Designing a minibinder against a Streptomyces STAS domain protein

A methionine flanked by two aspartates sits on a loop at one edge of the binding site, placing a greasy side chain between negative charges. The target is a STAS domain-containing protein from Streptomyces, and the binder is a helical miniprotein of 74 residues. All structures and binding outcomes here are computed, and none has been tested by experiment.

Target sequence: MPDSVSRPTCIVEQYTSEGSWVVVVRGDLDMDTVPALREAMERAASALPVLILDVSEVSFADSTALNLLLRIHQTTTLRIAAAPAQMLRMLEVTGTDQVLNLYPSTEQACAATTR

Starting binder sequence: SNFDAEELLREVFEELAEEFGISESNADKVDEYYPDFAELAERLKKLMTRESLEDFLRQEIKLFFTKILREAAQ

Co-folded model of the target and the binder:
């Protein structure tokens, strides 16, 4: 009998824009929601060279989320758009703000021509 | 920055597991996520001091244990 229980997800929307894949997320990025997000990001990374993650409506992100971002960053061009204050503080404390490609908005991330 | 991240993680994890009462009944969930912590610690070792990484890991492992104990109670 197939498992009919769906996994928790933070994904609100996915679309393409100018050759980039955009994934829009909301709410918590944690051990419950990251598995589905990881699968979507890995599929997007195999399809297009640039992946944009819009985090403007994220309310909480923990080390599970950070590990995912660093893993995807290693294997694709990942742009993080509109990171809220809690996420920025985690990135700053860990120094990963110097590693990840951060943009103030999805529009700016889509318009970028490098990295 | 030249320290053993695996040793640091193990020390913090074991200390907090005892503090939170993490038992063999939680072993499957712990085993599922421990490699992720190990991978993260190795990545962050390049960016953080031992002390700052320890503080970060303590905070994050406490969140993890709190969550798995809450879910196990359901």
């Amino acid at each position: 009998m197939p498992d009919s229980v769906s996994r928790p997800t933070c994904i609100v929307e996915q679309y393409t824009s100018e050759g980039s894949w955009v994934v829009v997320v909301r709410g918590d990025l944690d051990m419950d929601t990251v598995p589905a997000l990881r699968e979507a990001m890995e599929r997007a990374a195999s399809a297009l060279p640039v992946l944009i993650l819009d985090v403007s409506e994220v309310s909480f992100a923990d080390s599970t989320a950070l590990n995912l971002l660093l893993r995807i960053h290693q294997t694709t061009t990942l742009r993080i758009a509109a990171a809220p204050a809690q996420m920025l503080r985690m990135l700053e404390v860990t120094g990963t703000d110097q590693v990840l490609n951060l943009y103030p908005s999805t529009e700016q991330a889509c318009a970028a021509t490098t990295r | 920055s030249n320290f053993d991240a695996e040793e640091l993680l193990r020390e913090v994890f074991e200390e907090l597991a005892e503090e939170f009462g993490i038992s063999e009944s939680n072993a499957d969930k712990v085993d599922e996520y421990y490699p992720d912590f190990a991978e993260l610690a190795e990545r962050l070792k390049k960016l953080m001091t031992r002390e700052s990484l320890e503080d970060f890991l303590r905070q994050e492992i406490k969140l993890f244990f709190t969550k798995i104990l809450r879910e196990a109670a359901q």

The binder's second and third helices face the target. Binder K29, Y33, F64 and K67 gather around that methionine, target M31. Binder L40, L44, L47, M48 and F56 cover a patch that includes target L66, M90, T94 and V99, while binder E39 pairs with target R71. Every edit is made in the binder, on the best design so far, called the current lead. Initially that is the starting design.

The E60D mutant is predicted to bind more weakly than the current lead. On the third helix, binder E60 hydrogen bonds to the side chain and backbone of target S63 and rests against target D62, despite their shared charge. Aspartate keeps the bonds and the like-charge pairing but no longer packs against D62. Binder K29 also loses its contact with target M31, and binder Y33 its bond to the M31 backbone. The shorter side chain may shift the binder as it reaches for S63.

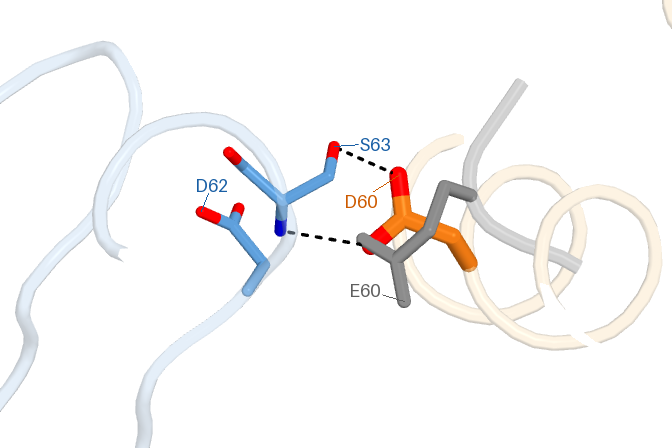
E60D beside target D62 and S63, with the old side chain in gray, the new one in orange and target residues in blue. Only one of the repeated predictions is pictured each time, with dashes for its possible hydrogen bonds; some don't hold up in repeat predictions, and the text doesn't count them.

For E60I+E71D, predicted affinity falls sharply, and no reliable bound arrangement emerges. Isoleucine cannot make the side-chain hydrogen bonds that glutamate offers target S63. Further along the third helix, aspartate at binder position 71 retains the negative charge that lies near target D32. Lost bonding is a plausible cause, but the edits are not separated.

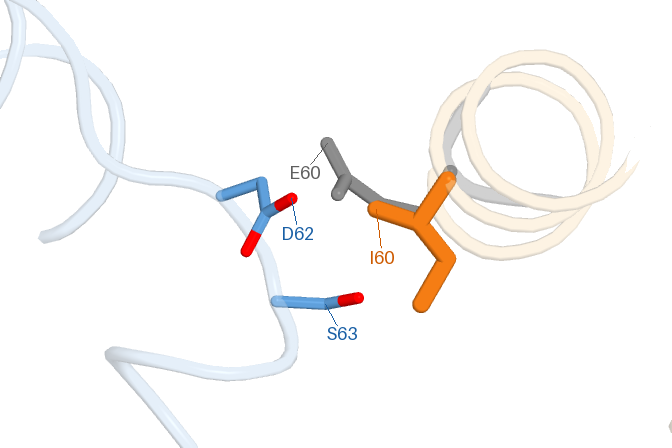
E60I near target D62 and S63, overlaid on the lead's pose.

With E60R, the binder is expected to associate far less readily, and its placement is uncertain. A positive charge might seem a good match for target D62, but arginine is longer than glutamate and cannot accept hydrogen bonds through its side chain. Fit against target S63 probably matters more here than charge.

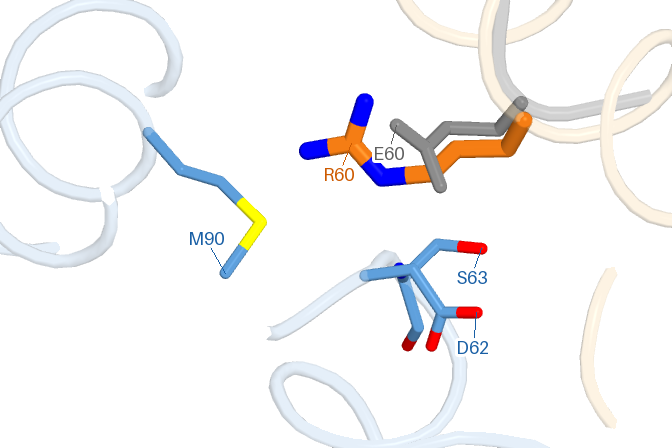
E60R with target D62, S63 and M90, overlaid on the lead's pose.

The K67F mutant has much weaker modeled binding than the current lead. Binder K67, on the third helix, forms salt bridges with target D30 and D32 while lying against M31 and D32. Phenylalanine keeps the packing and loses the bridges. A bulky nonpolar ring seems poorly suited to this acidic loop, whose carboxylates favor water or polar partners.

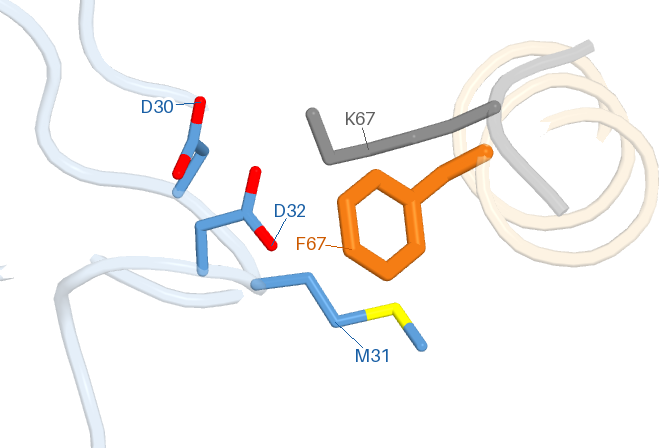
K67F next to target D30, M31 and D32.

For D36L+L40M, computed affinity drops steeply. Both positions lie on the second helix. The backbone of binder D36 hydrogen bonds to target N67, whereas leucine there only grazes it. Binder L40 nestles against target S63, L66 and N67, and methionine gives up the L66 contact. Either the polar or the hydrophobic loss could be responsible.

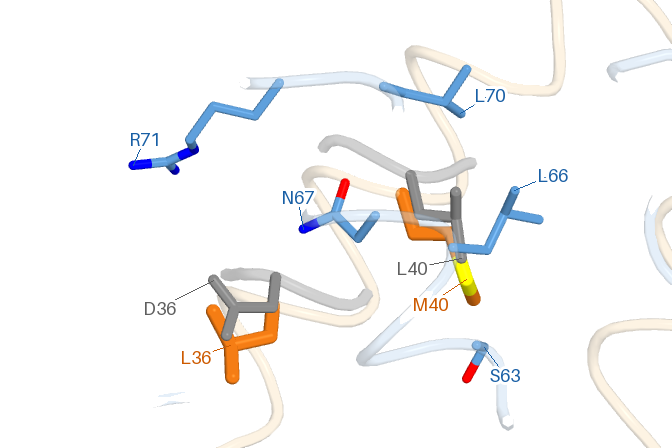
D36L and L40M with target S63, L66, N67, L70 and R71.

The L44A+E60L mutant is predicted to associate far less readily, with no dependable docking position. Binder L44, on the second helix, touches target L66 and T94, which alanine is probably too small to reach. Leucine at binder position 60 removes the polar group facing target S63. The cost cannot be divided between them.

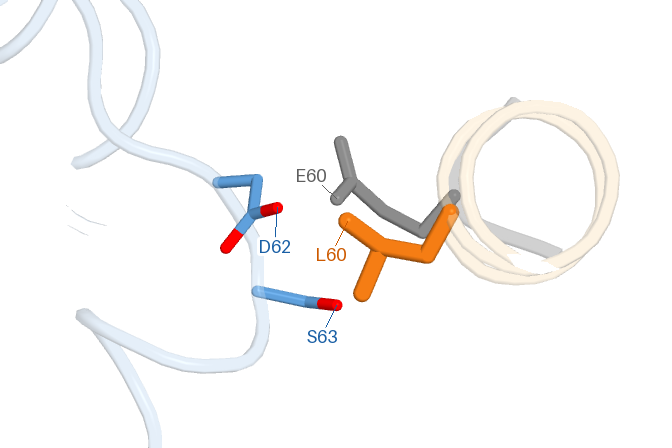
E60L near target D62 and S63, overlaid on the lead's pose.

Binding of F56P+E71D is computed to be much weaker, and the complex is poorly defined. Binder F56 lays its ring against target S63, M90 and T94. Proline removes that ring and may distort the third helix, making it a likelier culprit than the conservative edit near target D32, though neither is tested alone.

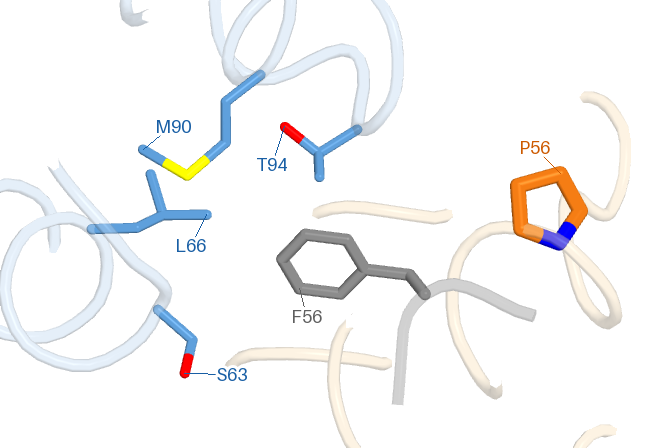
F56P with target S63, L66, M90 and T94, overlaid on the lead's pose.

For L40K+L44M, predicted affinity falls a long way, and no convincing complex forms. These binder leucines lie a turn apart, and each touches target L66. Lysine would bring a charge into that nonpolar contact, while methionine replaces a branched side chain with a more flexible one. Burying the charge may be the larger problem.

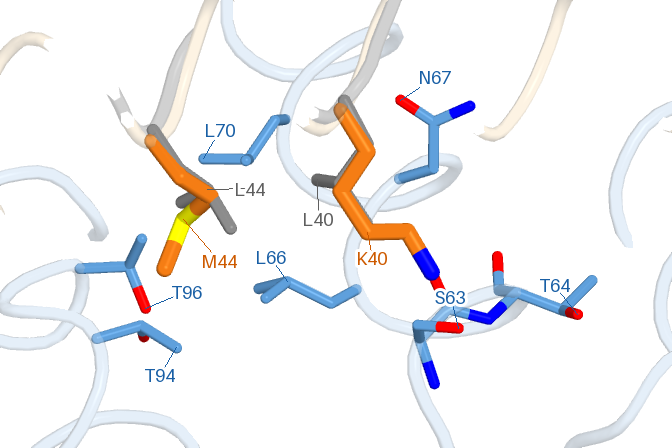
L40K and L44M, overlaid on the lead's pose, with target S63, T64, L66, N67, L70, T94 and T96.

The A41S mutant is expected to associate more readily than the current lead. Position 41 is on the binder's second helix, and neither alanine nor serine makes lasting contact with the target. The backbone bond from binder D36 to target N67 actually disappears, so the contacts do not explain the gain. A41S is carried forward into the new lead.

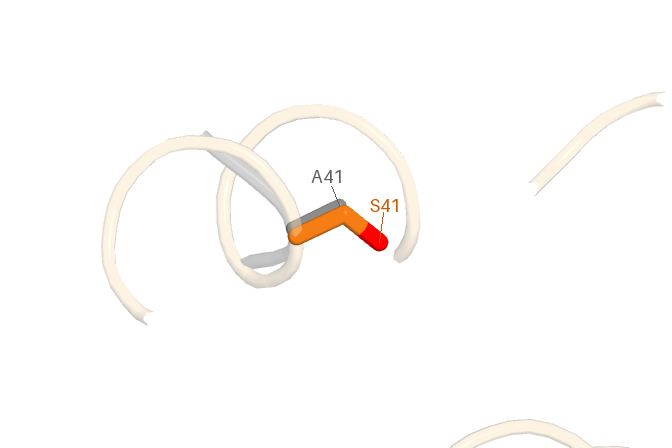
A41S, with no target residue close enough to be drawn.

Predicted binding of R43Y+E60H is far weaker than that of the current lead, with no trustworthy placement. In the lead, binder R43 extends from the second helix across target L70 and hydrogen bonds to Q74, despite the nearby positive charge of target R71. Both edits swap a flexible side chain for a rigid ring, which may be unable to reproduce the bonds to target Q74 or S63.

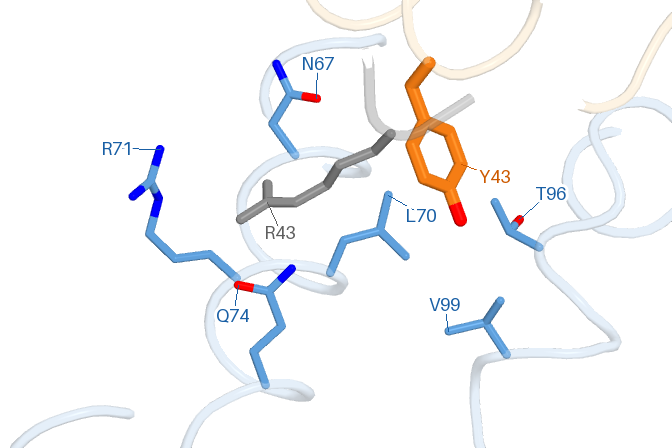
R43Y with target N67, L70, R71, Q74, T96 and V99.

For R43E+F56Y, modeled affinity declines sharply, and the binding geometry is unresolved. Glutamate at binder position 43 could in principle attract target R71, but it has less reach toward Q74. Tyrosine adds a hydroxyl to the binder ring that sits against target M90 and T94, where there may be no room or partner for it. Either edit could account for the result.

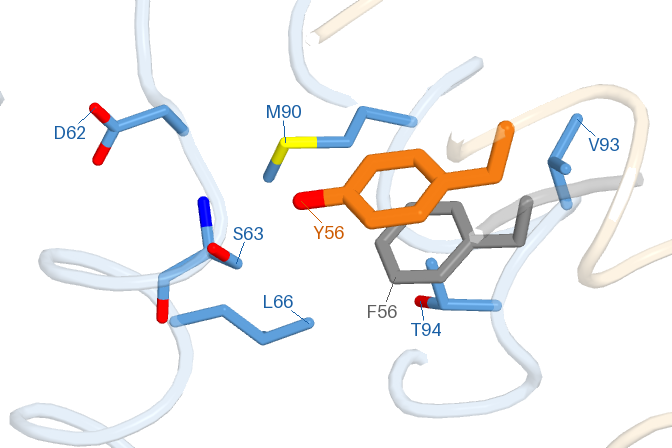
F56Y with target D62, S63, L66, M90, V93 and T94.

With E60Q+E71K, the binder is predicted to associate more readily. Glutamine keeps glutamate's length, packing and hydrogen bonds to target S63 without placing a negative charge beside target D62. Lysine at binder position 71 turns a like-charge pairing with target D32 into a salt bridge. Binder D36 also recovers its backbone bond to target N67 and adds side-chain bonding and packing there. A better charge match is a reasonable explanation, though the edits share the credit. Both join A41S in the current lead.

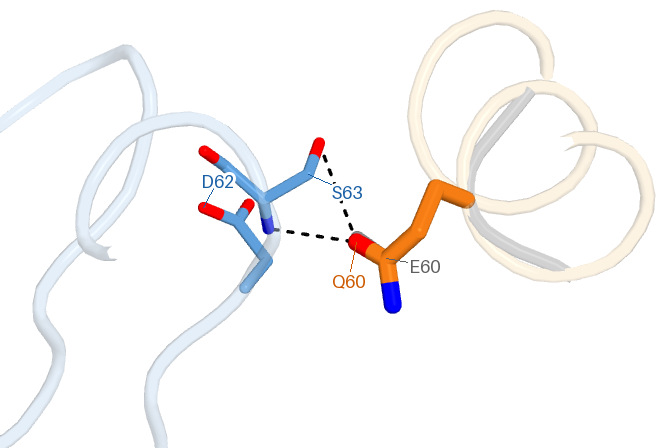
E60Q beside target D62 and S63.

The L47F+K67R mutant has weaker computed binding than the current lead. At the end of the second helix, phenylalanine touches target T96 and V99, just as leucine does. Arginine at binder position 67 keeps lysine's salt bridge to target D30 and its contact with M31, and adds a bridge to D62. These contacts do not account for the decline, and an extra salt bridge is evidently no guarantee of improvement.

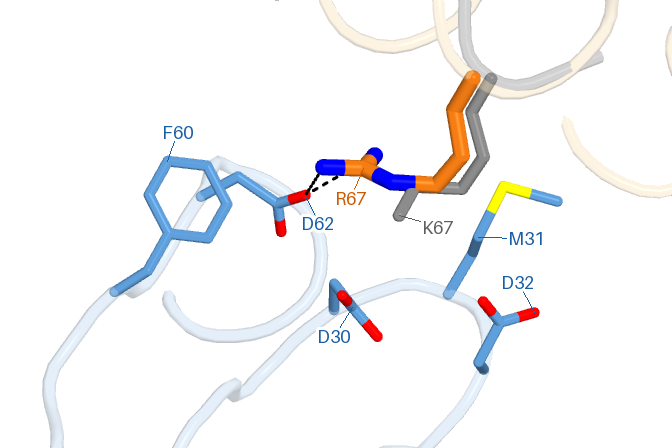
K67R with target D30, M31, D32, F60 and D62.

For F56N, predicted affinity falls steeply, and the binder finds no well-defined position. Asparagine is small and polar, a poor substitute for the ring that covers target S63, M90 and T94. As a lone edit, it gives the most direct evidence that this spot favors phenylalanine's nonpolar bulk.

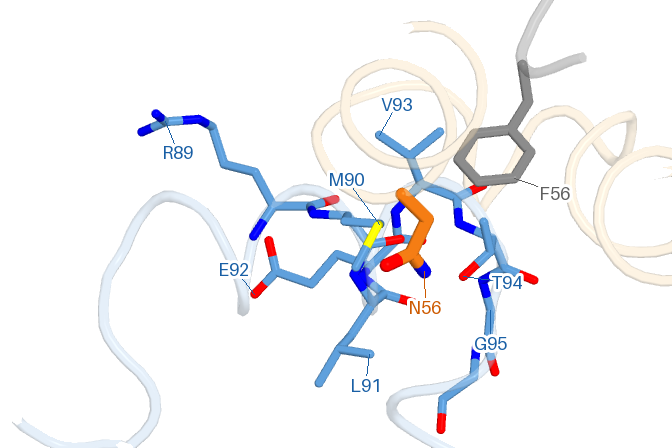
F56N, overlaid on the lead's pose, with target R89, M90, L91, E92, V93, T94, G95 and T96.

The M48A+F64L mutant is expected to associate much less readily. In the binder loop after the second helix, alanine still touches target T94 as methionine does. On the third helix, however, leucine scarcely reaches target M31, against which F64 packs. Binder K29 loses its M31 contact, Y33 its bond to the M31 backbone and D36 its side-chain bond to target N67, while L47 picks up target G95. This suggests a loosened hold on M31, although M48A may contribute.

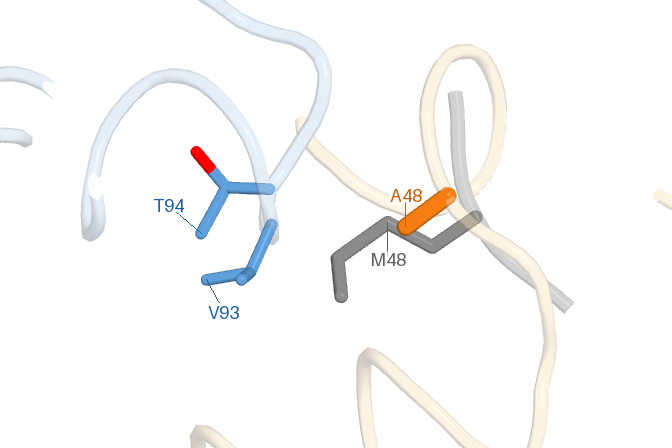
M48A near target V93 and T94.

Binding of F37L+L63I is predicted to be stronger than that of the current lead. On the second helix, binder position 37 only skims target S63 with either side chain. On the third, isoleucine at binder position 63 settles against target F60, which leucine hardly reaches. Binder E32 gains contact with target M31, while binder K67 loses its own, Y33 loses its bond to the M31 backbone and Q60 its bond to the S63 side chain. Better nonpolar fit may outweigh these losses, but neither edit is isolated. Both enter the current lead.

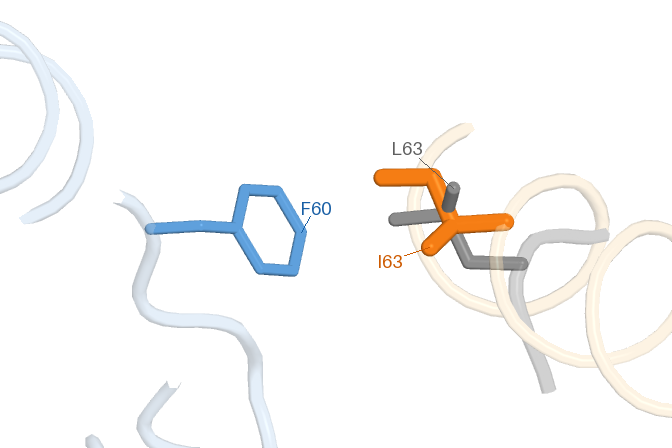
L63I next to target F60.

For K67Q, computed affinity stays about level. Glutamine gives up the salt bridge to target D30 and only brushes target F60 and D62, while binder L44 regains contact with target L66. In this lead the bridge appears dispensable, so the earlier K67F result may owe something to the ring itself. The lead keeps K67.

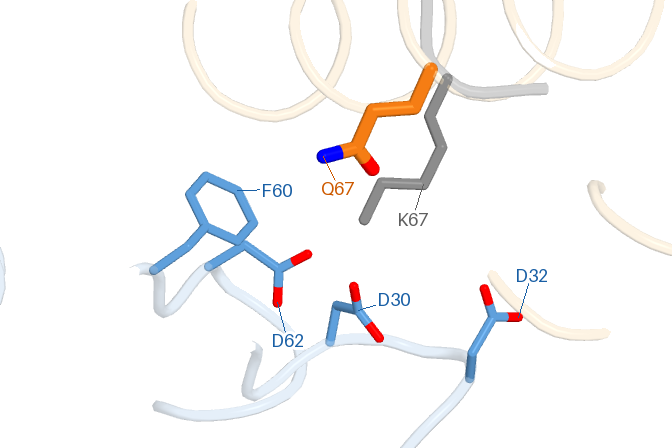
K67Q with target D30, D32, F60 and D62.

The K29R mutant is predicted to associate about as readily as the current lead. Early in the second helix, lysine and arginine each lie against target M31 and form a salt bridge with D32. Either long, positive side chain seems to serve, and K29 stays.

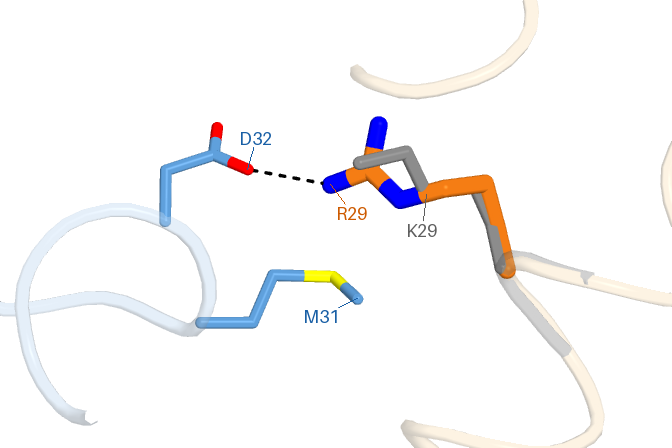
K29R beside target M31 and D32.

Modeled binding of N26H+Q60E is on par with that of the current lead. Binder position 26 lies in a loop and has no persistent target contact before or after. Glutamate at position 60, like glutamine, packs against target S63 and bonds to its backbone. Since the negative charge returns at no evident cost, E71K may have supplied more of the earlier gain, though the surrounding sequence now differs. Neither edit is kept.

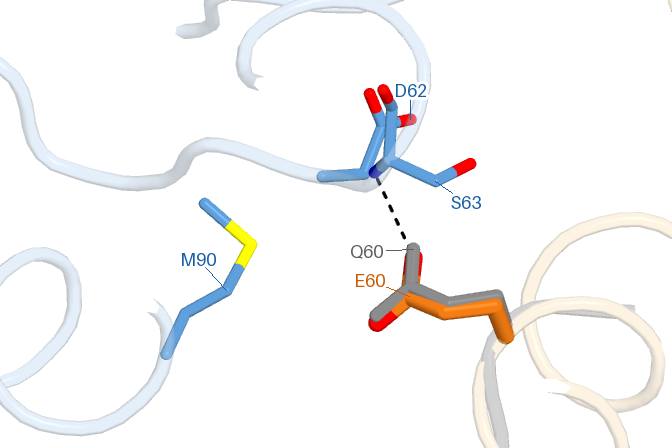
Q60E with target D62, S63 and M90.

The best design overall carries F37L+A41S+E60Q+L63I+E71K. It is predicted to bind far better than the starting design, with a confidently modeled interface, although the salt bridge from binder K71 to target D32 does not persist in it.

Final binder sequence: SNFDAEELLREVFEELAEEFGISESNADKVDEYYPDLAELSERLKKLMTRESLEDFLRQQIKIFFTKILRKAAQ

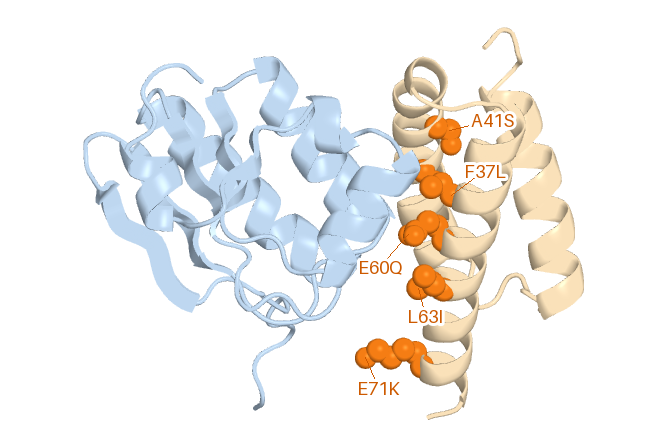
The whole final complex, with the target in pale blue, the binder in pale orange and side chains that differ from the start as orange spheres.

The predictions favor a binder that covers this target's nonpolar patch closely. That means phenylalanine at binder position 56 against target M90 and T94 and, on evidence from paired edits, leucines at 40, 44 and 47 along target L66, T94, T96 and V99. Isoleucine at binder position 63 suits target F60, and phenylalanine at 64 suits target M31.

Among the polar contacts, the predictions favor glutamine or glutamate at binder position 60, with the length to meet the backbone of target S63. Binder D36 and R43 supply hydrogen bonds to target N67 and Q74, and binder E39 offers an untested salt bridge to target R71. Facing the acidic loop, lysine or arginine works at binder position 29, lysine or glutamine at 67, and lysine at 71 belongs to a favorable pair.

The predictions argue against shortening position 60 or making it nonpolar or bulky, against replacing F56 with a small polar residue, and against an aromatic ring at 67. With less certainty, they also discourage a charge at position 40 and smaller side chains at 44 and 64.